# Reading an antibody interface, residue by residue

A phenylalanine projects from a helix of 3-hydroxybutyryl-CoA dehydrogenase, from Gammaproteobacteria, in a site that mixes hydrophobic and charged side chains. Here we compare antibody Fv variants directed at that site. None has been made or tested, and all structures and binding effects are computed.

Target sequence: MYFLTSPLNAADLEKCAGIEYTADTMMTFHQMGSDVEKAKDTYAKLFKEKSEIFNKIVDEAKNSPVYADEKEAENAIENFKSKWKKYCLEHNID

Starting antibody: VH: QVQLVQSGAEVKKPGASVKVSCKAFGYTFTKYYIHWVRQAPGQGLEWVGWIFPYFDITNYAQKFQGRVTMTRDTSISTAYMELSRLRSDDTAVYYCARLEHRKLGFDIWGQGTMVTVSS VL: DIQMTQSPSSVSASVGDRVTIACRASESGDFQLNWYQQRPGKAPQLLIYARSRLQSGVPSRFSGSGSGTDFTLTINSLQPEDFATYYCQQEGNLRWTFGGGTKLEIK

Folding the sequences together gives this model.
């Protein structure tokens, strides 16, 4: 079997870019000590985000460790961002 | 190296519109929010709103809703702010600024554009 | 939106003095608080973010503190280049609000 999934198209790449920015933003707010649930409502309204995956991203972010060290916090954000982008691309999630 | 360069000063009459440009250099334009902040002569700073260039999404201060439009052209790394139905109290220096989202602070500012609204 | 009130609106001080500038939010909340310096004729520059973290290149004589509704910027041992106007800024829910500013003048 040569491919298990369809080739990505422009809409799929844009959707996964949206998931990537969502993950970055939510984890950034969490690492800065912001109320992620409150940020979720504002972000959802502005970016018209209603998906079940968005809710999962927020829940994982708010339950993650917060790092006092700035470099560790940046690594957590990068890892979280990369994880959800990869998940989106692999599962073609809506 | 990393900088924002704004268009030149404008003189307008009440009721007109003005469009200020902000060109980004030395970084990936679409990865950062661009904010607009104004400062009337002798007064403090006032947040006008932001645009996120990647998705062309905007958010405006309530005071400016209905009069301000923020746009961008990603092909030339340029953001725009247009303010319509100008009044004399819109006379101000208008700054663009880059948001460093990992700090939620404005780390790079344009040089400012003076907009004068007079009869 | 949260209103930010700065006090005093101006302060006179001498080189070497310690100066404290206050910023009060109209309500308590989960928001970020930044400080900016603006020299005459120049764009503002970020000094402090996340309430107390120094921006890169900012001298250690600057410090930020506070919680709830009350925040302060402290400048220890004023230098000639520190005479400027200082603004606090809050961020909450992807919206930003500046304080009215505090002009720091040479005595």
């Amino acid at each position: 079997m040569y491919f298990l999934t369809s080739p990505l198209n422009a809409a799929d790449l844009e959707k996964c870019a949206g998931i990537e920015y969502t993950a970055d933003t939510m984890m950034t707010f969490h690492q800065m000590g912001s109320d992620v649930e409150k940020a979720k409502d504002t972000y959802a309204k502005l970016f018209k985000e209603k998906s079940e995956i968005f809710n999962k991203i927020v829940d994982e972010a708010k339950n993650s460790p917060v790092y006092a060290d700035e470099k560790e916090a940046e690594n957590a954000i990068e890892n979280f961002k990369s994880k959800w982008k990869k998940y989106c691309l692999e599962h073609n999630i809506d | 190296q990393v900088q924002l360069v704004q268009s030149g000063a404008e003189v307008k009459k009440p009721g007109a519109s003005v469009k200020v440009s902000c060109k980004a250099f030395g970084y990936t334009f679409t990865k950062y929010y661009i904010h607009w902040v104004r400062q009337a002569p002798g007064q403090g700073l006032e947040w006008v709103g932001w645009i996120f260039p990647y998705f062309d999404i905007t958010n405006y201060a309530q005071k400016f809703q209905g009069r301000v439009t923020m746009t961008r052209d990603t092909s030339i790394s340029t953001a725009y702010m247009e303010l319509s139905r100008l009044r004399s109290d819109d006379t101000a220096v208008y700054y663009c600024a880059r948001l460093e989202h990992r700090k939620l602070g404005f780390d790079i500012w344009g040089q400012g554009t003076m907009v004068t609204v007079s009869s | 939106d949260i209103q930010m009130t700065q006090s005093p609106s101006s302060v006179s001080a001498s080189v070497g003095d310690r100066v404290t500038i206050a910023c009060r939010a109209s309500e308590s909340g989960d928001f970020q608080l930044n400080w900016y310096q603006q020299r005459p004729g120049k764009a503002p520059q970020l000094l402090i973010y996340a309430r107390s973290r120094l921006q890169s290149g900012v001298p250690s004589r600057f410090s930020g503190s506070g919680s709830g509704t009350d925040f302060t910027l402290t400048i220890n041992s004023l230098q000639p280049e520190d005479f400027a106007t200082y603004y606090c800024q809050q961020e909450g829910n992807l919206r930003w609000t500046f304080g009215g500013g505090t002009k720091l003048e040479i005595k």

Numbering is sequential along each chain, not by an antibody convention. At the start, target Phe29 meets heavy-chain Leu104 and light-chain Leu94, while the second heavy-chain binding loop, CDR-H2, lies against target Tyr21, Leu46 and Phe47. Each step modifies the current lead, the best design so far, and is judged against it.

## 1. Heavy-chain 102 and light-chain 32

With heavy-chain arginine 102 to leucine and light-chain glutamine 32 to valine, predicted affinity falls sharply. Arg102 forms salt bridges with target Asp24 and Glu78, while Gln32 hydrogen-bonds to target Ser34 and the Met32 backbone. Neither hydrocarbon side chain can make such bonds, but the variant cannot be placed reliably, so its contacts are unknown. The starting design remains the current lead.

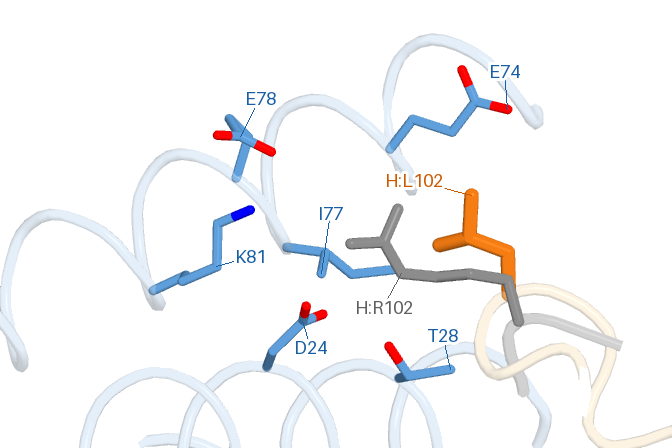
Heavy-chain arginine 102 to leucine, old side chain in gray and new in orange, with target residues including Asp24 and Glu78 in blue. Each close-up shows one of several predicted models, with close polar atoms joined by dashes; a bond that most other predictions lack is treated as absent in the text.

## 2. Heavy-chain 55 and light-chain 94

Changing heavy-chain phenylalanine 55 to tyrosine and light-chain leucine 94 to phenylalanine is predicted to stabilize the complex. Phe55 rests on target Gly18 and Phe47; Tyr55 meets Gly18, Leu46 and Lys50, adding hydrogen bonds to target Asp94 and the Ile19 backbone. Light-chain Phe94 keeps target Phe29 and trades Thr42 for Met26 and Ala39. The hydroxyl, the larger hydrophobic surface or both may help. Both replacements carry forward.

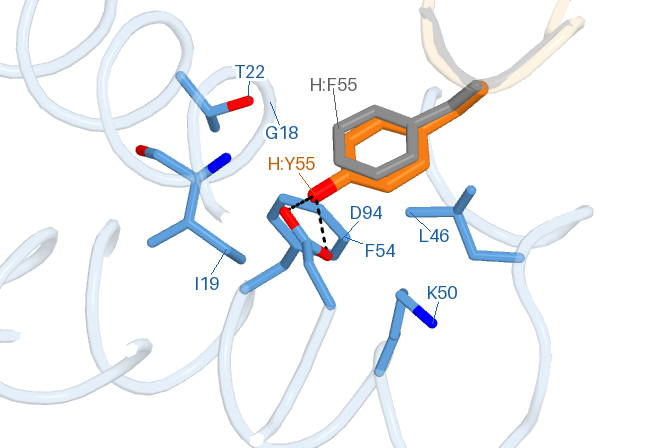
Heavy-chain phenylalanine 55 to tyrosine near target Gly18, Ile19 and Asp94, with the old binder superposed on the new pose.

## 3. Heavy-chain 31 and 55

Heavy-chain lysine 31 to tryptophan comes with heavy-chain tyrosine 55 to lysine, and predicted affinity decreases. Trp31 keeps target Tyr21 and adds Glu20. Lys55, however, gives up the tyrosine's packing and hydrogen bonds, only grazing target Phe47 and Glu49 as the antibody shifts. A flexible, charged chain probably substitutes poorly for a ring here. Neither replacement is kept.

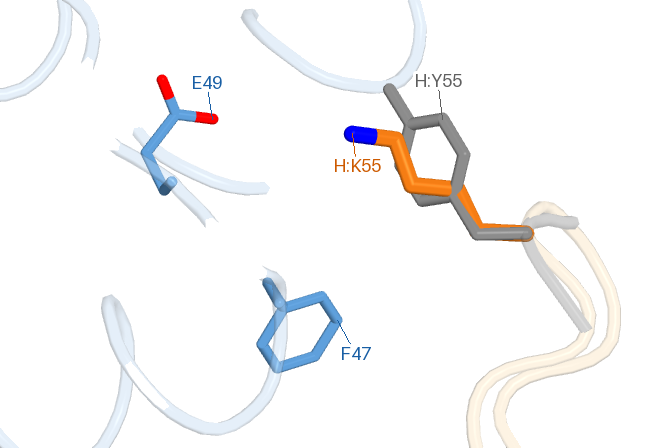
Heavy-chain tyrosine 55 to lysine beside target Phe47 and Glu49, with the old binder overlaid on the new pose.

## 4. Heavy-chain 55 and 104

Pairing heavy-chain tyrosine 55 to tryptophan with heavy-chain leucine 104 to aspartate leaves predicted affinity about level. Trp55 lacks the tyrosine's hydrogen bonds but spreads across target Gly18, Ile19, Phe47, Lys50 and Phe54. Asp104 holds target Phe29 and loses Met32. Broader packing may offset those losses, or both changes may be harmless. The current lead stands.

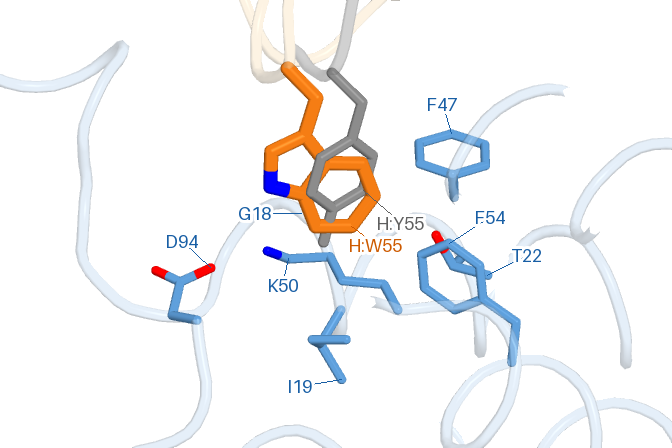
Heavy-chain tyrosine 55 to tryptophan among target Ile19, Phe47, Lys50 and Phe54.

## 5. Heavy-chain 31 and 33

A variant carrying heavy-chain lysine 31 to tryptophan and heavy-chain tyrosine 33 to threonine is far less likely to bind, by the model. Position 31 moves from target Tyr21 to Ala17 and Glu20. Tyr33 hydrogen-bonds to target Tyr43, whereas Thr33 merely brushes target Tyr21. Threonine has a hydroxyl but apparently lacks the reach, although Trp31 may share the blame. The pair is dropped.

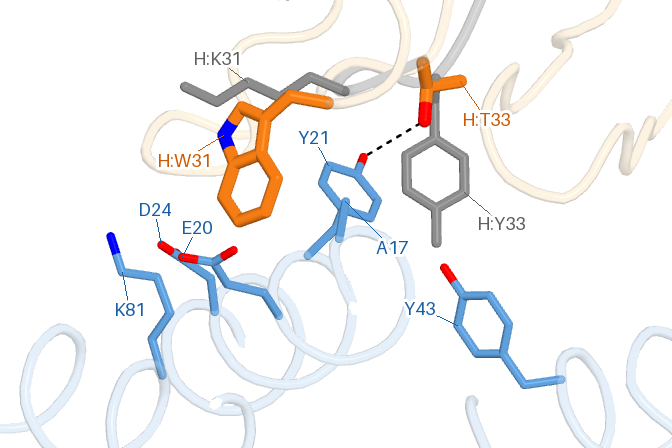
Heavy-chain lysine 31 to tryptophan and tyrosine 33 to threonine, with target Ala17, Glu20, Tyr21 and Tyr43.

## 6. Heavy-chain 30 and 57

After heavy-chain threonine 30 to alanine and heavy-chain isoleucine 57 to valine, predicted affinity is essentially unchanged. Either residue at position 30 scarcely reaches target Leu13. Val57 keeps target Leu46 and exchanges Tyr43 for Phe47, suggesting that this patch accepts a smaller hydrophobic group. Neither replacement is adopted.

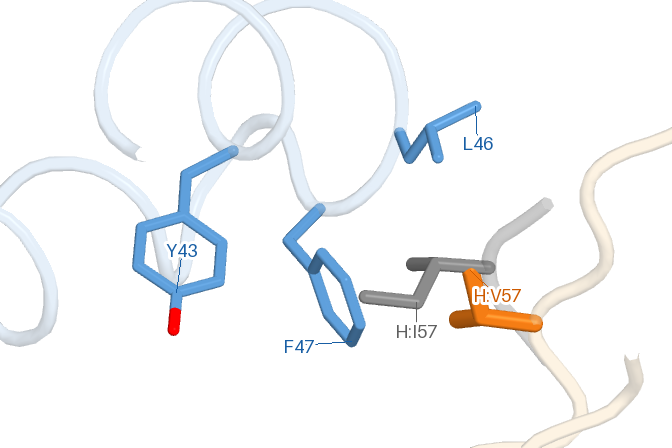
Heavy-chain isoleucine 57 to valine beside target Tyr43, Leu46 and Phe47.

## 7. Heavy-chain 52 and 55

Together, heavy-chain phenylalanine 52 to proline and heavy-chain tyrosine 55 to phenylalanine are predicted to destabilize the complex greatly. Phe52 leans on target Tyr21, but Pro52 finds no lasting partner. Phe55 meets target Gly18 and Phe47 without the tyrosine's hydrogen bonds, and the pose shifts. Proline restricts the backbone and might also distort CDR-H2. Both replacements are set aside.

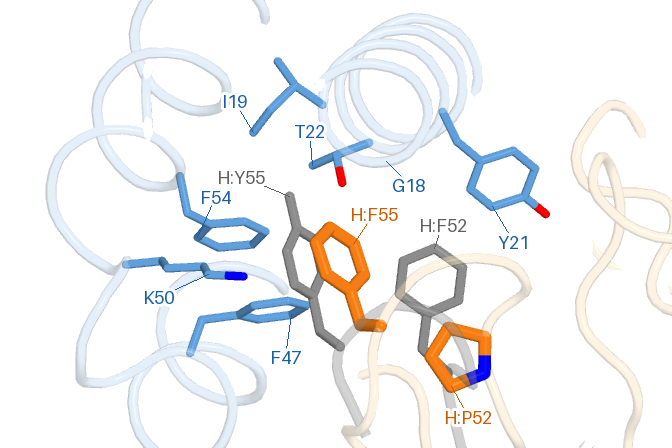
Heavy-chain phenylalanine 52 to proline and tyrosine 55 to phenylalanine, with target Gly18, Tyr21 and Phe47.

## 8. Heavy-chain 30 and 54

With heavy-chain threonine 30 to tyrosine and heavy-chain tyrosine 54 to phenylalanine, predicted affinity falls. Position 30, previously almost free, now rests against target Glu14. Phe54 retains target Ala17 and Gly18 but loses Leu13 and the hydrogen bond to the Glu14 backbone. The missing hydroxyl is a plausible cost, though the added bulk could also matter. The current lead is retained.

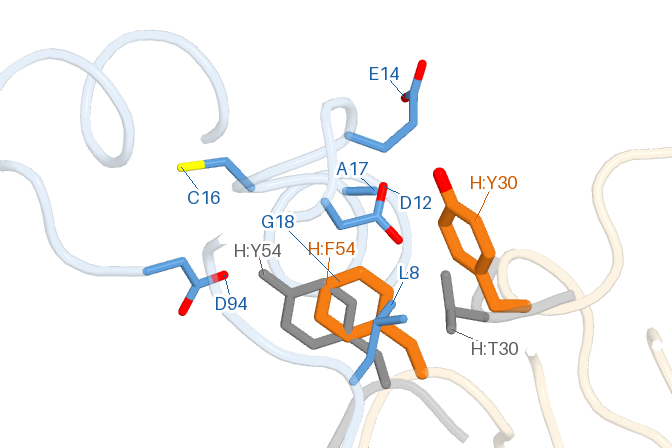
Heavy-chain threonine 30 to tyrosine and tyrosine 54 to phenylalanine, near target Glu14, Ala17 and Gly18.

## 9. Heavy-chain 57 and light-chain 93

Heavy-chain isoleucine 57 to leucine and light-chain asparagine 93 to histidine make little difference to predicted affinity. Leu57 adds target Thr42 to the existing Tyr43 and Leu46 contacts, while His93 adds target Asp35 to Lys38. Touching more of a target does not necessarily improve a design, and neither replacement carries forward.

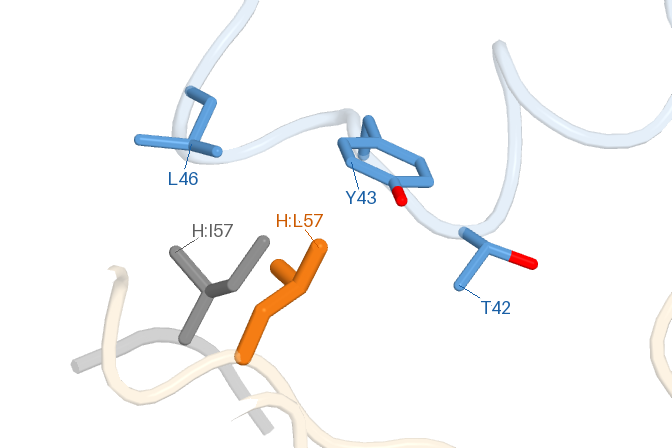
Heavy-chain isoleucine 57 to leucine alongside target Thr42, Tyr43 and Leu46.

## 10. Heavy-chain 55 and light-chain 93

Combining heavy-chain tyrosine 55 to phenylalanine with light-chain asparagine 93 to aspartate makes the antibody less likely to bind, by the model. Asp93 stays against target Lys38 and gains a salt bridge to it. Phe55 returns to target Gly18 and Phe47, forfeiting the hydrogen bonds to Ile19 and Asp94. The hydroxyl may be worth more than the new charge pair, consistent with step 2. The variant is discarded.

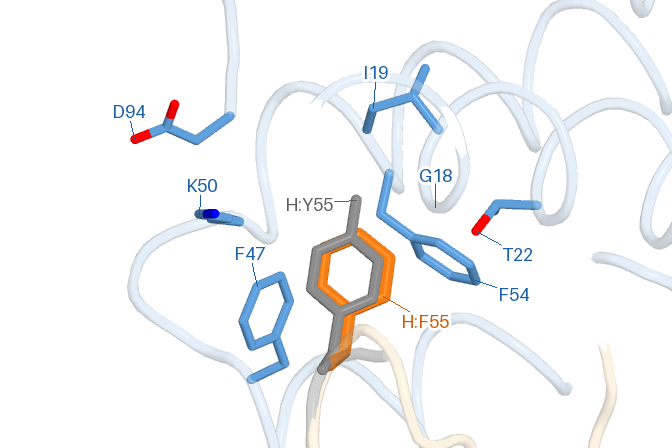
Heavy-chain tyrosine 55 to phenylalanine with target Gly18, Ile19, Phe47 and Asp94.

## 11. Heavy-chain 52 and light-chain 31

With heavy-chain phenylalanine 52 to asparagine and light-chain phenylalanine 31 to lysine, predicted affinity rises. Where Phe52 simply touches target Tyr21, Asn52 hydrogen-bonds to target Tyr21 and Tyr43. An amide can both donate and accept such bonds, which suits tyrosine partners. Light-chain position 31, formerly without a stable contact, bonds to the backbone of target Gly33.

The antibody also shifts, bringing heavy-chain Tyr33 onto target Phe29 and heavy-chain Tyr55 onto target Tyr21. The credit cannot be divided, and both replacements enter the current lead.

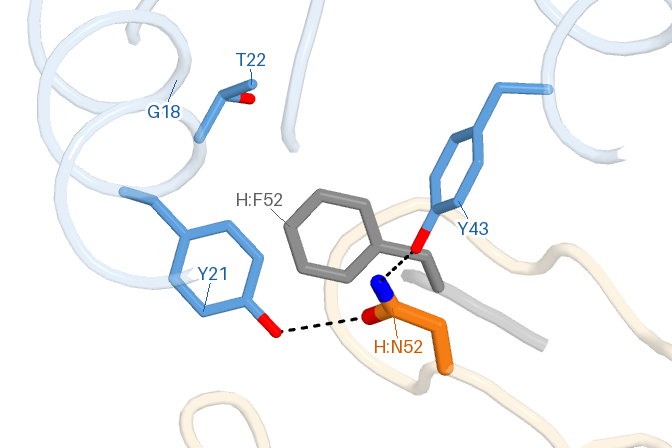
Heavy-chain phenylalanine 52 to asparagine among target Gly18, Tyr21, Thr22 and Tyr43.

## 12. Heavy-chain 101 and light-chain 53

Following heavy-chain histidine 101 to lysine and light-chain arginine 53 to asparagine, predicted affinity holds roughly steady. Lys101 keeps target Phe29, adds Thr25 and Thr28, and forms a salt bridge with Asp24. Asn53 loses the arginine's salt bridge to target Glu70 and its hydrogen bond to the Ala68 backbone. Gain and loss may cancel, and the current lead stays.

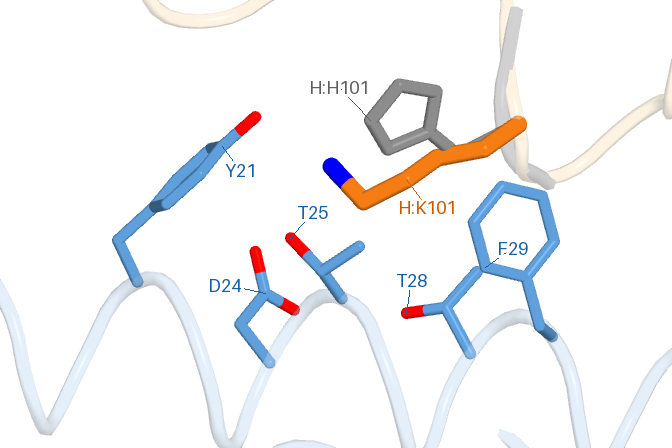
Heavy-chain histidine 101 to lysine beside target Asp24, Thr25, Thr28 and Phe29.

## 13. Heavy-chain 99 and light-chain 53

Heavy-chain leucine 99 to valine, together with light-chain arginine 53 to glycine, is predicted to destabilize the complex severely. The shorter Val99 no longer reaches target Phe29, and Gly53 leaves target Ala68 and Glu70. Heavy-chain Tyr33 also comes off Phe29. Since step 12 tolerates losing the arginine, lost packing or glycine's flexibility may explain the difference, as may the absence of Lys101. Neither replacement is kept.

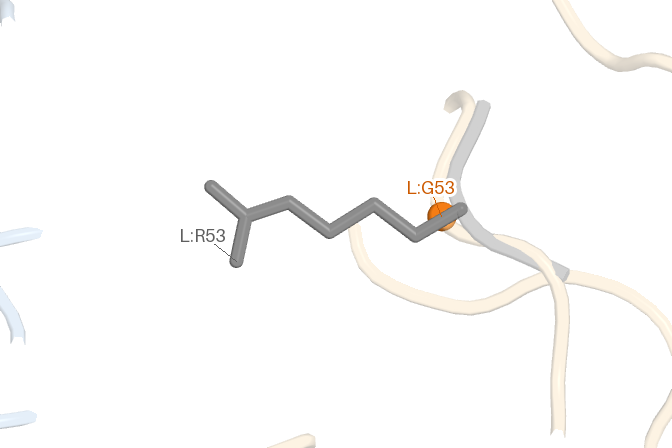
Light-chain arginine 53 to glycine, with the old binder superposed on the new pose and no target residue near enough to draw.

## 14. Heavy-chain 102 and light-chain 91

When heavy-chain arginine 102 to leucine accompanies light-chain glutamate 91 to tyrosine, predicted affinity decreases steeply. Leu102 loses the salt bridge to target Glu78 and only skims Thr28, Met32 and Ile77. Tyr91 trades a hydrogen bond with target Ser34 for contact with Phe29, which heavy-chain Tyr33 loses. The new ring may disturb the existing packing, but its effect is not isolated. The pair is dropped.

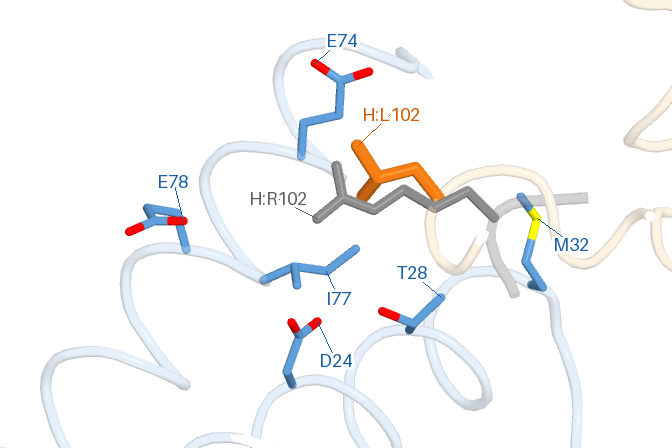
Heavy-chain arginine 102 to leucine near target Thr28, Met32, Ile77 and Glu78.

## 15. Heavy-chain 31 and 102

Heavy-chain lysine 31 to tryptophan and heavy-chain arginine 102 to asparagine leave predicted affinity much the same. Trp31 lies against target Tyr21 and Asp24, where lysine only grazes Tyr21. Asn102 loses the bridge to target Glu78 and sits loosely by Thr28 and Met32. That bridge therefore seems dispensable here, perhaps because the tryptophan compensates. The current lead is unchanged.

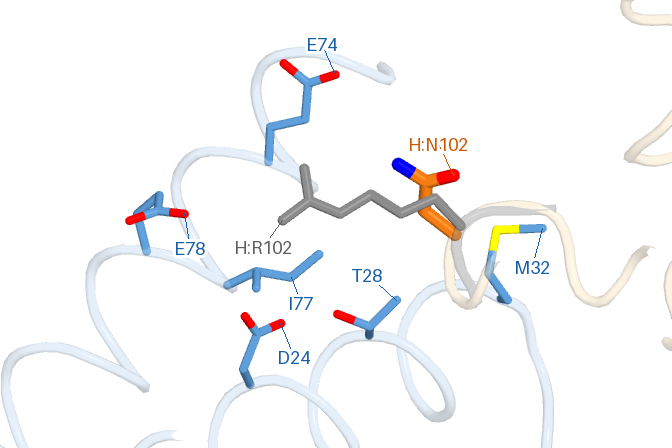
Heavy-chain arginine 102 to asparagine near target Thr28, Met32 and Glu78.

## What this target wants from a binder

The best design is the variant from step 11, with predicted affinity far above that of the start. It differs at heavy-chain Asn52 and Tyr55 and light-chain Lys31 and Phe94, and its interface is modelled with confidence.

Final antibody: VH: QVQLVQSGAEVKKPGASVKVSCKAFGYTFTKYYIHWVRQAPGQGLEWVGWINPYYDITNYAQKFQGRVTMTRDTSISTAYMELSRLRSDDTAVYYCARLEHRKLGFDIWGQGTMVTVSS VL: DIQMTQSPSSVSASVGDRVTIACRASESGDKQLNWYQQRPGKAPQLLIYARSRLQSGVPSRFSGSGSGTDFTLTINSLQPEDFATYYCQQEGNFRWTFGGGTKLEIK

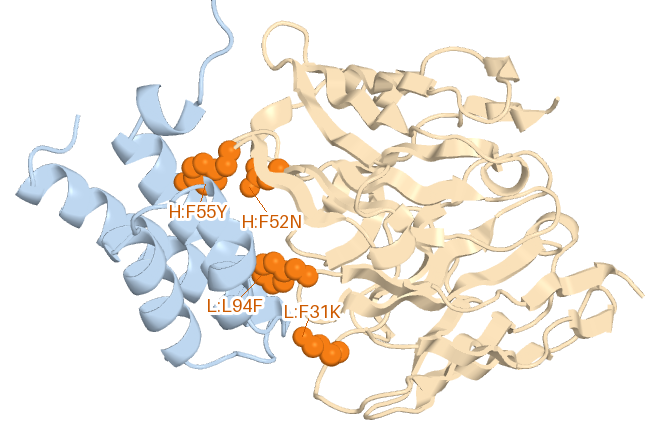
The whole final complex, with the target pale blue, the binder pale orange and side chains that differ from the start as orange spheres.

The predictions favor hydrophobic and aromatic packing around target Phe29, supplied by heavy-chain Tyr33, Leu99, His101 and Leu104 and light-chain Phe94. Around target Gly18, Tyr21 and Tyr43, they favor hydrogen-bonding groups: a small amide at heavy-chain 52 and tyrosines at heavy-chain 33, 54 and 55. In the final pose, Tyr55 bonds to target Thr22 and the Gly18 backbone. Light-chain Lys31 and Glu91 provide polar partners for target Gly33 and Ser34.

Heavy-chain 57 appears to accept several aliphatic side chains, and heavy-chain 55 can accommodate tryptophan. Arginines at heavy-chain 102 and light-chain 53 pair with target glutamates, though each can give way to asparagine alongside a replacement that adds contacts.

The predictions disfavor variants that shorten heavy-chain 33 or 99, strip the hydroxyl from heavy-chain Tyr54 or Tyr55, or place proline at heavy-chain 52, lysine at 55 or leucine at 102. The same holds for light-chain Val32, Gly53 and Tyr91. Because every replacement comes paired with another, each of these preferences remains an inference.